A binder to this site on the PAS domain-containing protein from Salinibacter has to cover nonpolar side chains displayed on helices while accommodating the arginines and histidines among and around them. Burying hydrophobic surface is generally favorable, but burying a charged or polar group without a partner is costly. The structures and binding effects described here are model predictions, and experiments could show something different.

Target sequence: MSTQSVPVVFRPDRGSASETKESPHTPMLYLDRSGTIQRANESARRALEYGINDTLEPCFFSHVHGRNLHRVMRDLAHMVSHRTQRTRWLLRLRTGNGRWRWYRAMARNHLDRANARIRVQLRPL

Starting nanobody (VHH): QLQLVETGGGLVKPGGSLRLSCVVSGFNFITQFSAWVRQAPGKELEWVSYIYGELGSTYYEDSVKGRFTISTDNAKNTLYLQMSSLKPEDTAVYYCARLIRRAGVPYGPKLHWGQGTQVTVSS

Here is the predicted structure of the unmutated complex.
């Protein structure tokens, strides 16, 4: 009988009651330096139209429409080089259903944090 | 089935030159984006250079500008990185990363990575 391992260590929220937390209703993707989606919360999966049992395509760039790709790749490379801390995108993303949909995206560079990630907040339009 | 193979790494003295190559094995592919990415021992992954679009627009990380040149040979499905004036800080494993889709199919592109090639710059 196989058992599921826990491949991602999630740090429990610890701190004062005044510290800001990620809202479970806010669609969030967490990318590593290569643009791989290491985690997507449930809201992000729904916003990208992945079914509950669908495997999320792990490469963020595979979702990005070709006309948007240059800016996304440039901005991510600049975040990895620490030249960019925040950027906003208006993107067409390919959804889990195979269709194109517009999103506003806010990317924040948290690569200098303990859980080094680029955080991408999505808002479907 | 599709594989990216890097070659051209090796040991070189400071001030020397190397040319890295990355060949796509397979056929019926369209490359939308190509990049060289490196990781030095004990360091985090770094995007060195990339090339994209029909005009072959390029970008370089500041520490390699003027020393490295990225280029493609589309007839051979090959990405190159010409490295000159090499410094010990350029020592790293260099990976090819290419965003590729199959021609004539409805599937979107996927980012593919090579196995990496070691570059060592040492006296």
């Amino acid at each position: 009988m196989s058992t599921q391992s826990v491949p991602v260590v999630f740090r429990p929220d610890r701190g004062s009651a005044s510290e800001t937390k990620e809202s479970p209703h806010t669609p969030m993707l967490y990318l590593d330096r290569s643009g791989t989606i290491q985690r997507a919360n449930e809201s992000a999966r729904r916003a990208l139209e992945y079914g509950i049992n669908d495997t999320l395509e792990p490469c963020f760039f595979s979702h990005v429409h070709g006309r948007n790709l240059h800016r996304v790749m440039r901005d991510l490379a600049h975040m990895v080089s620490h030249r960019t801390q925040r950027t906003r995108w208006l993107l067409r993303l390919r959804t889990g259903n195979g269709r194109w949909r517009w999103y506003r995206a806010m990317a924040r560079n948290h690569l200098d944090r303990a859980n080094a990630r680029i955080r991408v907040q999505l808002r479907p339009l | 089935q599709l594989q990216l193979v890097e070659t051209g790494g090796g040991l070189v003295k400071p001030g020397g030159s190397l040319r890295l190559s990355c060949v796509v094995s397979g056929f019926n592919f369209i490359t939308q984006f190509s990049a060289w990415v490196r990781q030095a021992p004990g360091k985090e992954l770094e995007w060195v250079s990339y090339i994209y679009g029909e005009l072959g627009s390029t970008y370089y990380e500041d520490s390699v500008k003027g020393r490295f040149t990225i280029s493609t040979d589309n007839a051979k499905n090959t990405l190159y990185l010409q490295m000159s004036s090499l410094k010990p800080e350029d020592t790293a494993v260099y990976y090819c990363a290419r965003l590729i889709r199959r021609a004539g199919v409805p599937y979107g592109p996927k980012l593919h990575w090579g196995q990496g090639t070691q570059v060592t710059v040492s006296s």

Residues are numbered sequentially along each chain, not by an antibody scheme. In the starting design, the binder's F33 (CDR1), W47 (framework) and L99 (CDR3) cover a hydrophobic patch formed by target F61, L69 and M73. In CDR2, Y50 and Y59 lie against target R74, and Y52 hydrogen-bonds to target H70. Framework residues E44 and D62 form salt bridges with target R33 and R83, respectively. Each step makes replacements in the binder and is compared with the baseline, the best design up to that point.

Step 1 combines Y59Q in CDR2 with L99Y in CDR3, and the variant ranks far lower than the starting design. In the baseline, Y59 rests on target R74 and L99 sits against target F61 and L69. The variant cannot be placed reliably on the target, so its contacts are unknown. Tyrosine may be too bulky or polar for the leucine's position, though losing the ring at 59 could also matter.

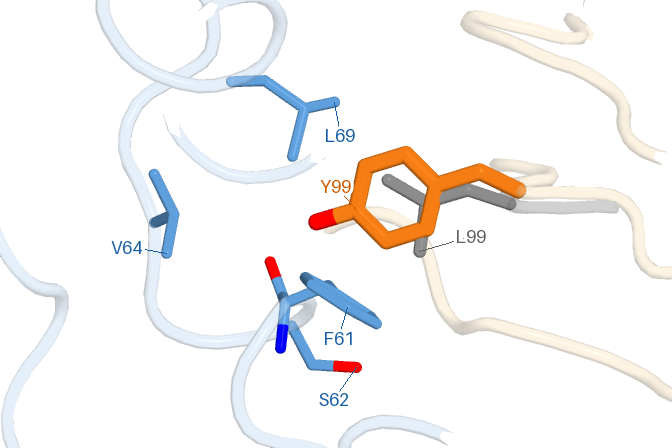
L99Y is shown near target F61, S62, V64 and L69, with the variant laid onto the baseline pose, the old side chain gray, the new one orange and target residues blue. Throughout, dashed lines are the polar contacts of just the one model drawn; some don't hold up in repeat predictions, and the text doesn't count them.

Step 2 pairs Y50T in CDR2 with G108L in CDR3, and the predicted effect is negative. Y50 originally leans on target R74, while G108 only grazes target R94. No dependable pose emerges for the variant. Threonine offers an arginine much less surface than a ring does, and leucine adds bulk to the loop, so either could be responsible.

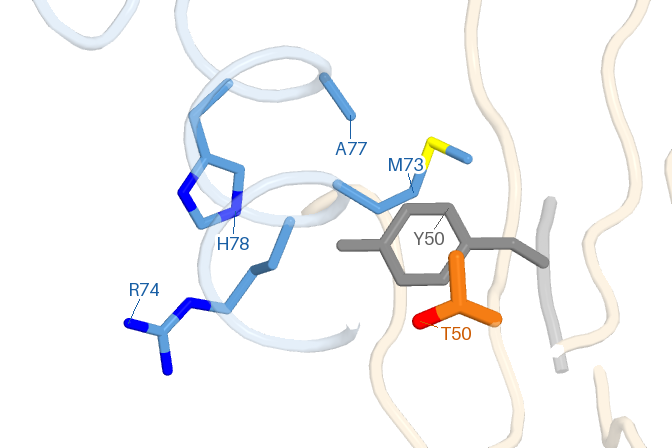
Y50T is shown with target M73, R74, A77 and H78.

With Y52F and L99N, step 3 gives a much poorer predicted binder. Phenylalanine keeps the ring that meets target H70 but lacks the hydroxyl for hydrogen bonding. Asparagine puts a polar amide where leucine touches target F61 and L69. The new arrangement is uncertain, but an amide would plausibly be a poor match for these nonpolar neighbors.

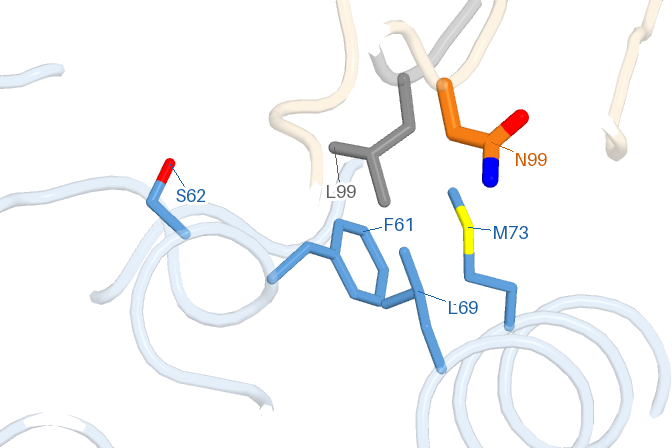
L99N appears beside target F61, S62, L69 and M73.

Step 4 makes Y50W and L99Y, and comes out far behind in the prediction. Both replacements enlarge interface side chains, one facing target R74 and the other target F61 and L69. Crowding is a possible cause, with no trustworthy pose to confirm it. L99Y is shared with step 1, which casts suspicion on it without isolating it.

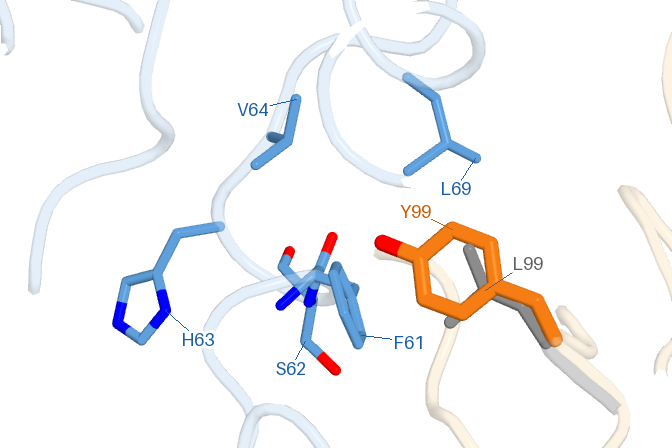
L99Y is overlaid on the baseline pose near target F61, S62, H63, V64 and L69.

In step 5, Y50D and Y52L together are expected to reduce affinity. They remove the CDR2 rings that meet target R74 and H70, along with the side-chain hydrogen bond to H70. Aspartate could in principle pair with the arginine, but the variant has no well-defined binding mode. An opposite charge nearby does not appear to make up for what is lost.

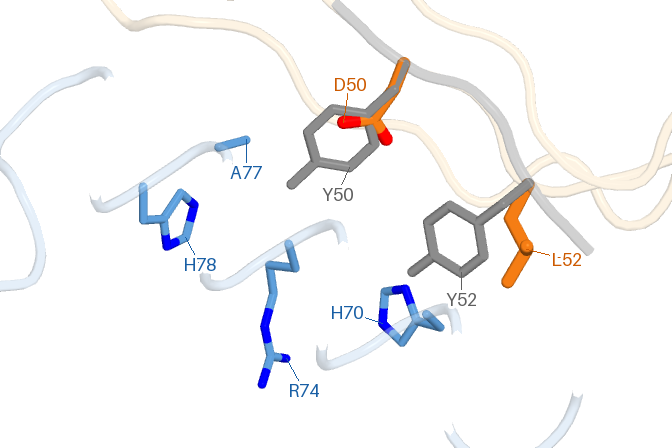
Y50D and Y52L are superimposed on the baseline pose with target H70, R74, A77 and H78.

Step 6 introduces Y50T and Y59S, and the design ranks lower. Both tyrosines lie against target R74 in the baseline, and where their successors would sit is unresolved. Each replacement keeps a hydroxyl but gives up the ring, suggesting that reach and a flat surface matter more here than simply having a hydroxyl.

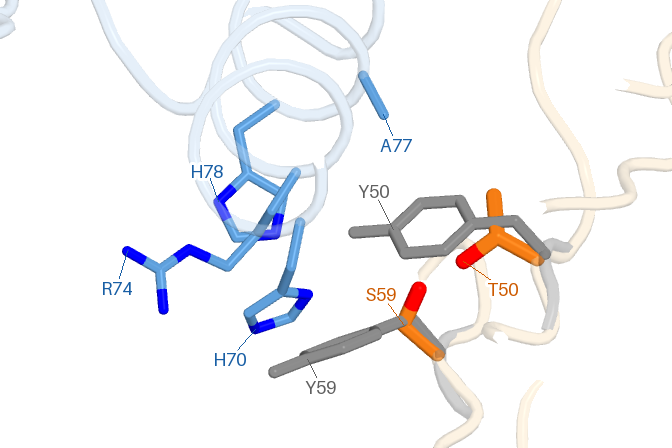
Y50T and Y59S are laid onto the baseline pose beside target H70, R74, A77 and H78.

For step 7, Y52R with Y59D, the predicted effect is strongly negative. Charged side chains take the place of the rings on target H70 and R74, and no reliable complex is modelled. The new arginine may be unwelcome beside an already arginine-rich helix, and aspartate cannot reproduce a tyrosine's packing. The starting design remains the baseline.

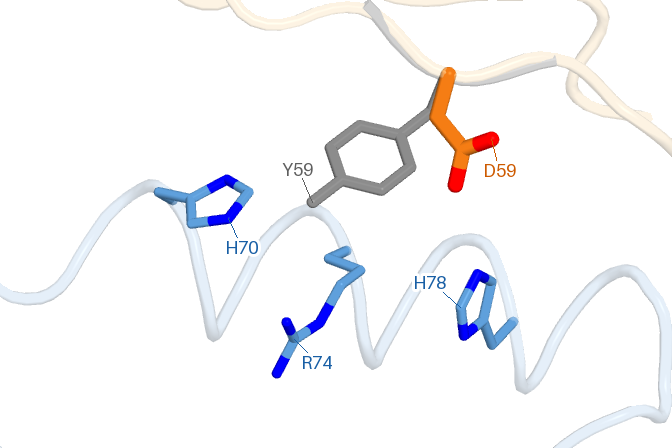
Y59D is overlaid on the baseline pose with target H70, R74 and H78.

Step 8 makes the single CDR3 replacement G108Q, which ranks higher and becomes the baseline. Glycine only brushes target R94, and glutamine makes no lasting target contact, so direct interactions do not explain the gain. Elsewhere, binder Y52 gains a hydrogen bond to the backbone of target G66 and contact with target L69, while binder Y107 settles against target W100. The replacement may act indirectly, through the shape of the loop or the seating of the binder.

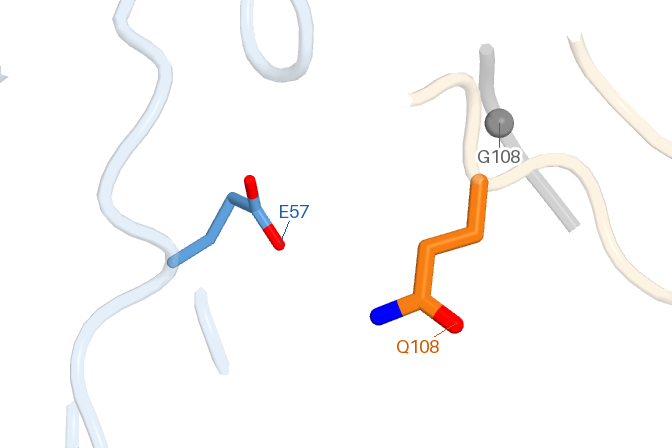
G108Q is shown with target E57.

Step 9 tries Y52S in CDR2 with P109G in CDR3, giving a poorer predicted binder than the new baseline. Serine loses the tyrosine's contacts with target G66, L69 and H70. Glycine retains the backbone hydrogen bond to target S62 but not the proline's packing there. Binder S57 and Q108 pick up contacts with target H70 and S62, respectively, while binder L45 loses target R33, L99 loses F61 and Y107 loses W100. These scattered losses could reflect a looser CDR3, the missing ring, or both.

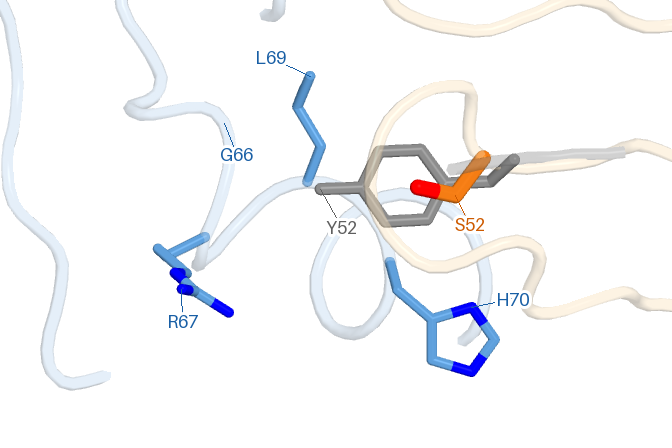
Y52S appears with target G66, R67, L69 and H70.

In step 10, the CDR3 replacements L99R and K110S are expected to reduce affinity sharply. In the baseline, L99 contacts target F61 and L69, and K110 forms a salt bridge with target E57. The variant's placement is uncertain, but the chemistry suggests two penalties: a charge arrives at the hydrophobic patch, and another is removed from its partner.

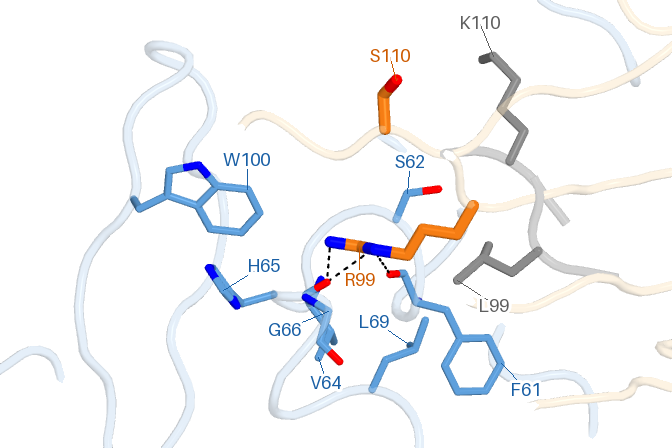
L99R and K110S are shown with target residues including F61, S62, L69 and W100.

Step 11 combines Y50S and T58I in CDR2 and ranks much lower. In the current baseline, Y50 lies across target H70, M73 and R74, hydrogen-bonding to H70 and to the backbone of R74. T58 has no persistent contact with the target. No credible pose is found for the variant. Serine is probably too short to span the tyrosine's partners, although an effect of isoleucine cannot be excluded.

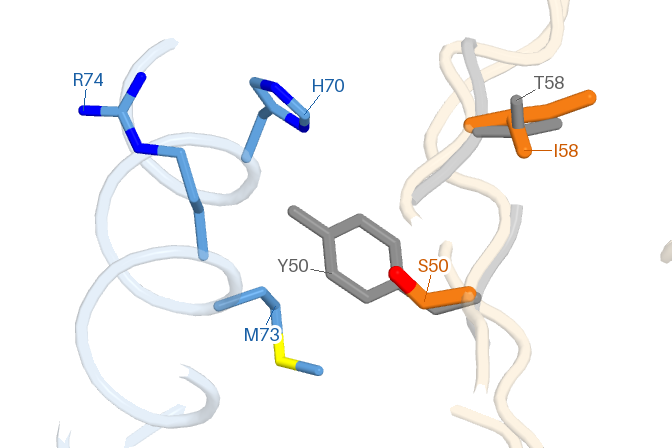
Y50S and T58I are superimposed on the baseline pose near target H70, M73 and R74.

Y50L and L111G, in step 12, come out far behind in the prediction. Leucine at 50 is hydrophobic but cannot make the tyrosine's side-chain hydrogen bonds to target H70 and R74. Glycine at 111 removes the CDR3 side chain that covers target C59. Without a settled pose or separate variants, the two losses cannot be weighed against each other.

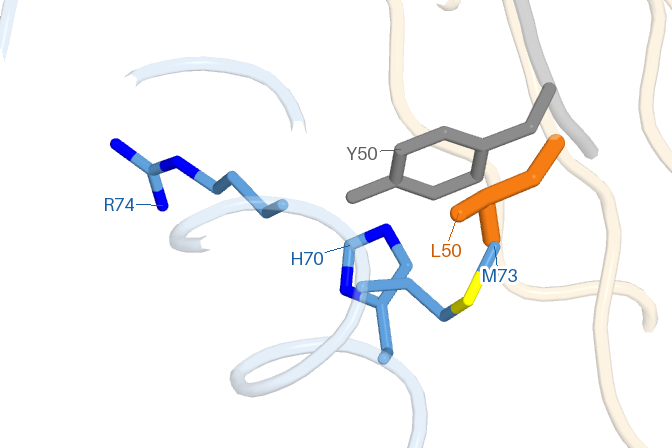
Y50L is shown beside target H70, M73 and R74.

Step 13 pairs Y52S with S57H in CDR2, and the result is a better predicted binder, so both are carried forward. Position 52 again gives up its contacts with target G66, L69 and H70. However, H57 now rests on target H70, whereas the baseline's S57 has no steady partner, and binder Y107 gains packing against target R94. The histidine ring may take over part of the tyrosine's role. Since Y52S also appears in step 9, the outcome seems to depend on what accompanies it.

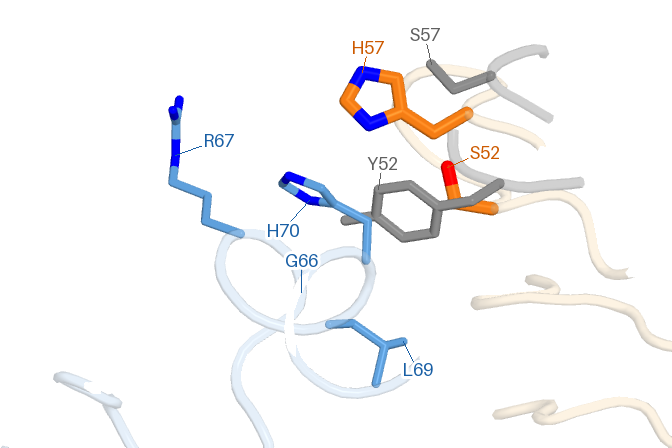
Y52S and S57H appear with target G66, R67, L69 and H70.

Step 14 makes F33W in CDR1 and H57N in CDR2, with a large negative predicted effect. The binder adopts a different pose. F33 contacts target F61, L69 and M73, whereas W33 keeps F61 and M73 but trades L69 for S34. Asparagine at 57 loses the contact with target H70. The larger indole may force the shift, or losing the histidine may permit it.

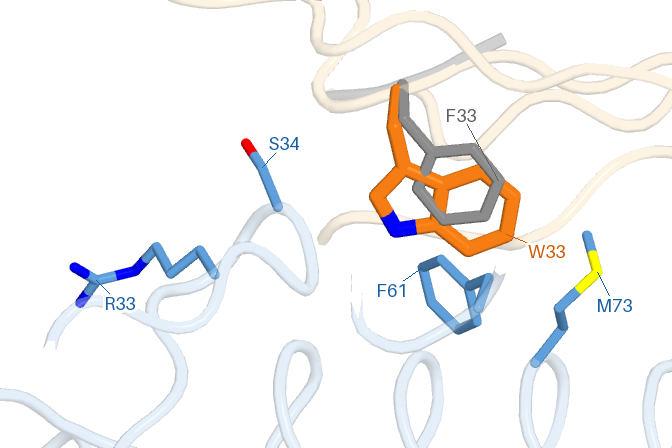
F33W is shown near target R33, S34, F61 and M73, with the old binder laid onto the new pose.

With Y50K and Y59P, step 15 ranks far lower. In this baseline, Y50 hydrogen-bonds to the backbone of target H70 and R74 and lies against M73 and R74. Binder Y59 covers target A77 and H78 and hydrogen-bonds to target R83. The variant's contacts cannot be assigned. Beyond the loss of both rings, lysine may be repelled by target R74 and proline may distort the binder's backbone.

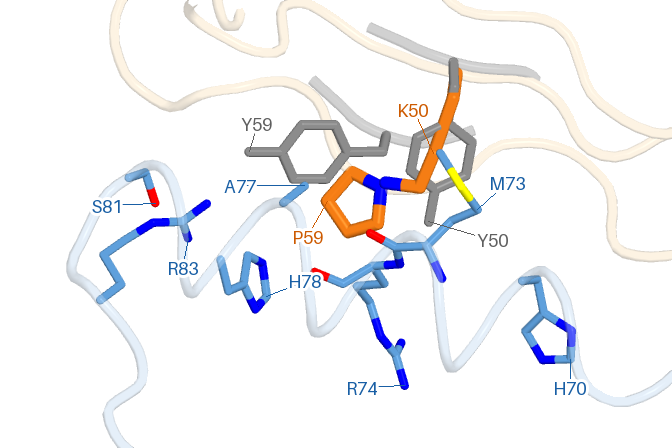
Y50K and Y59P are laid onto the baseline pose with target residues including H70, M73, R74, A77, H78 and R83.

Step 16 introduces Y107K and Q108G in CDR3, which together are expected to enhance affinity and are kept. Y107 packs against target R94 and W100 and makes a backbone hydrogen bond to R94, while Q108 has no stable contact. Afterward, K107 and G108 only skim R94, and the backbone of binder P106 hydrogen-bonds to it instead. These contacts do not readily explain the gain. Glycine's return suggests that the benefit of glutamine in step 8 either depends on its neighbors or is outweighed here.

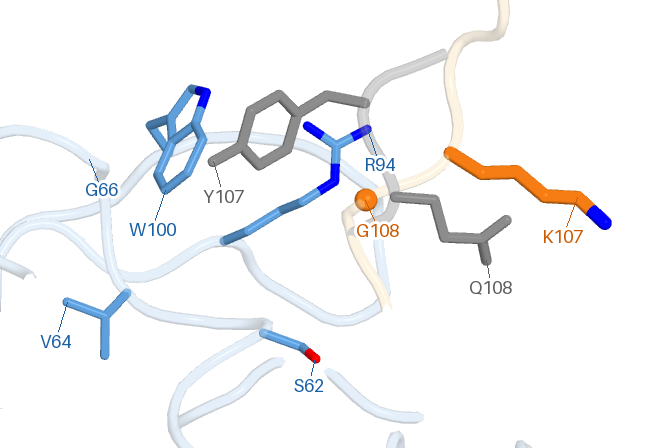
Y107K and Q108G are shown with target S62, V64, G66, R94 and W100.

The step 16 design is the best of the series and ranks far higher than the start. It differs from the start by Y52S, S57H and Y107K, and its interface is predicted with confidence.

Final sequence: QLQLVETGGGLVKPGGSLRLSCVVSGFNFITQFSAWVRQAPGKELEWVSYISGELGHTYYEDSVKGRFTISTDNAKNTLYLQMSSLKPEDTAVYYCARLIRRAGVPKGPKLHWGQGTQVTVSS

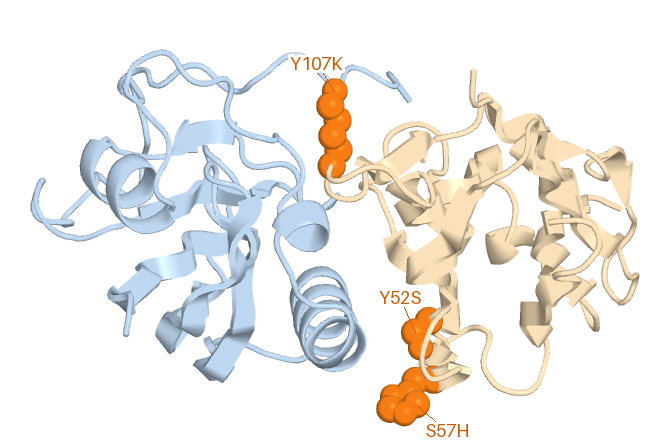
The whole final complex is shown with the target pale blue, the binder pale orange and the side chains that differ from the start as orange spheres.

The predictions favor a binder that covers target F61, L69 and M73 with well-fitted hydrophobic side chains, here F33, W47 and L99. Along the target helix from H70 to H78, they favor rings in CDR2: tyrosine at 50 for packing and hydrogen bonds, tyrosine at 59, and a further ring against target H70, with H57 plus S52 preferred to S57 plus Y52. Around this core, the best model pairs binder E44, E54, D62 and K110 with target R33, R67, R83 and E57, respectively. The backbones of binder P106 and P109 hydrogen-bond to target R94 and S62, binder L111 covers target C59, and framework L45 and W113 lie against the target loop at S34. Binder positions 107 and 108 need little direct contact.

The predictions argue against bulkier, polar or charged residues at binder position 99, against giving up the tyrosine at 50 or 59, and against enlarging 33 while removing the ring at 57. Trading a ring for an acid near target R74 is also disfavored, as are the variants that strip side chains from 109, 110 or 111. All of these cautions come from paired replacements, so they are firmest at 50, 59 and 99, where different combinations point the same way.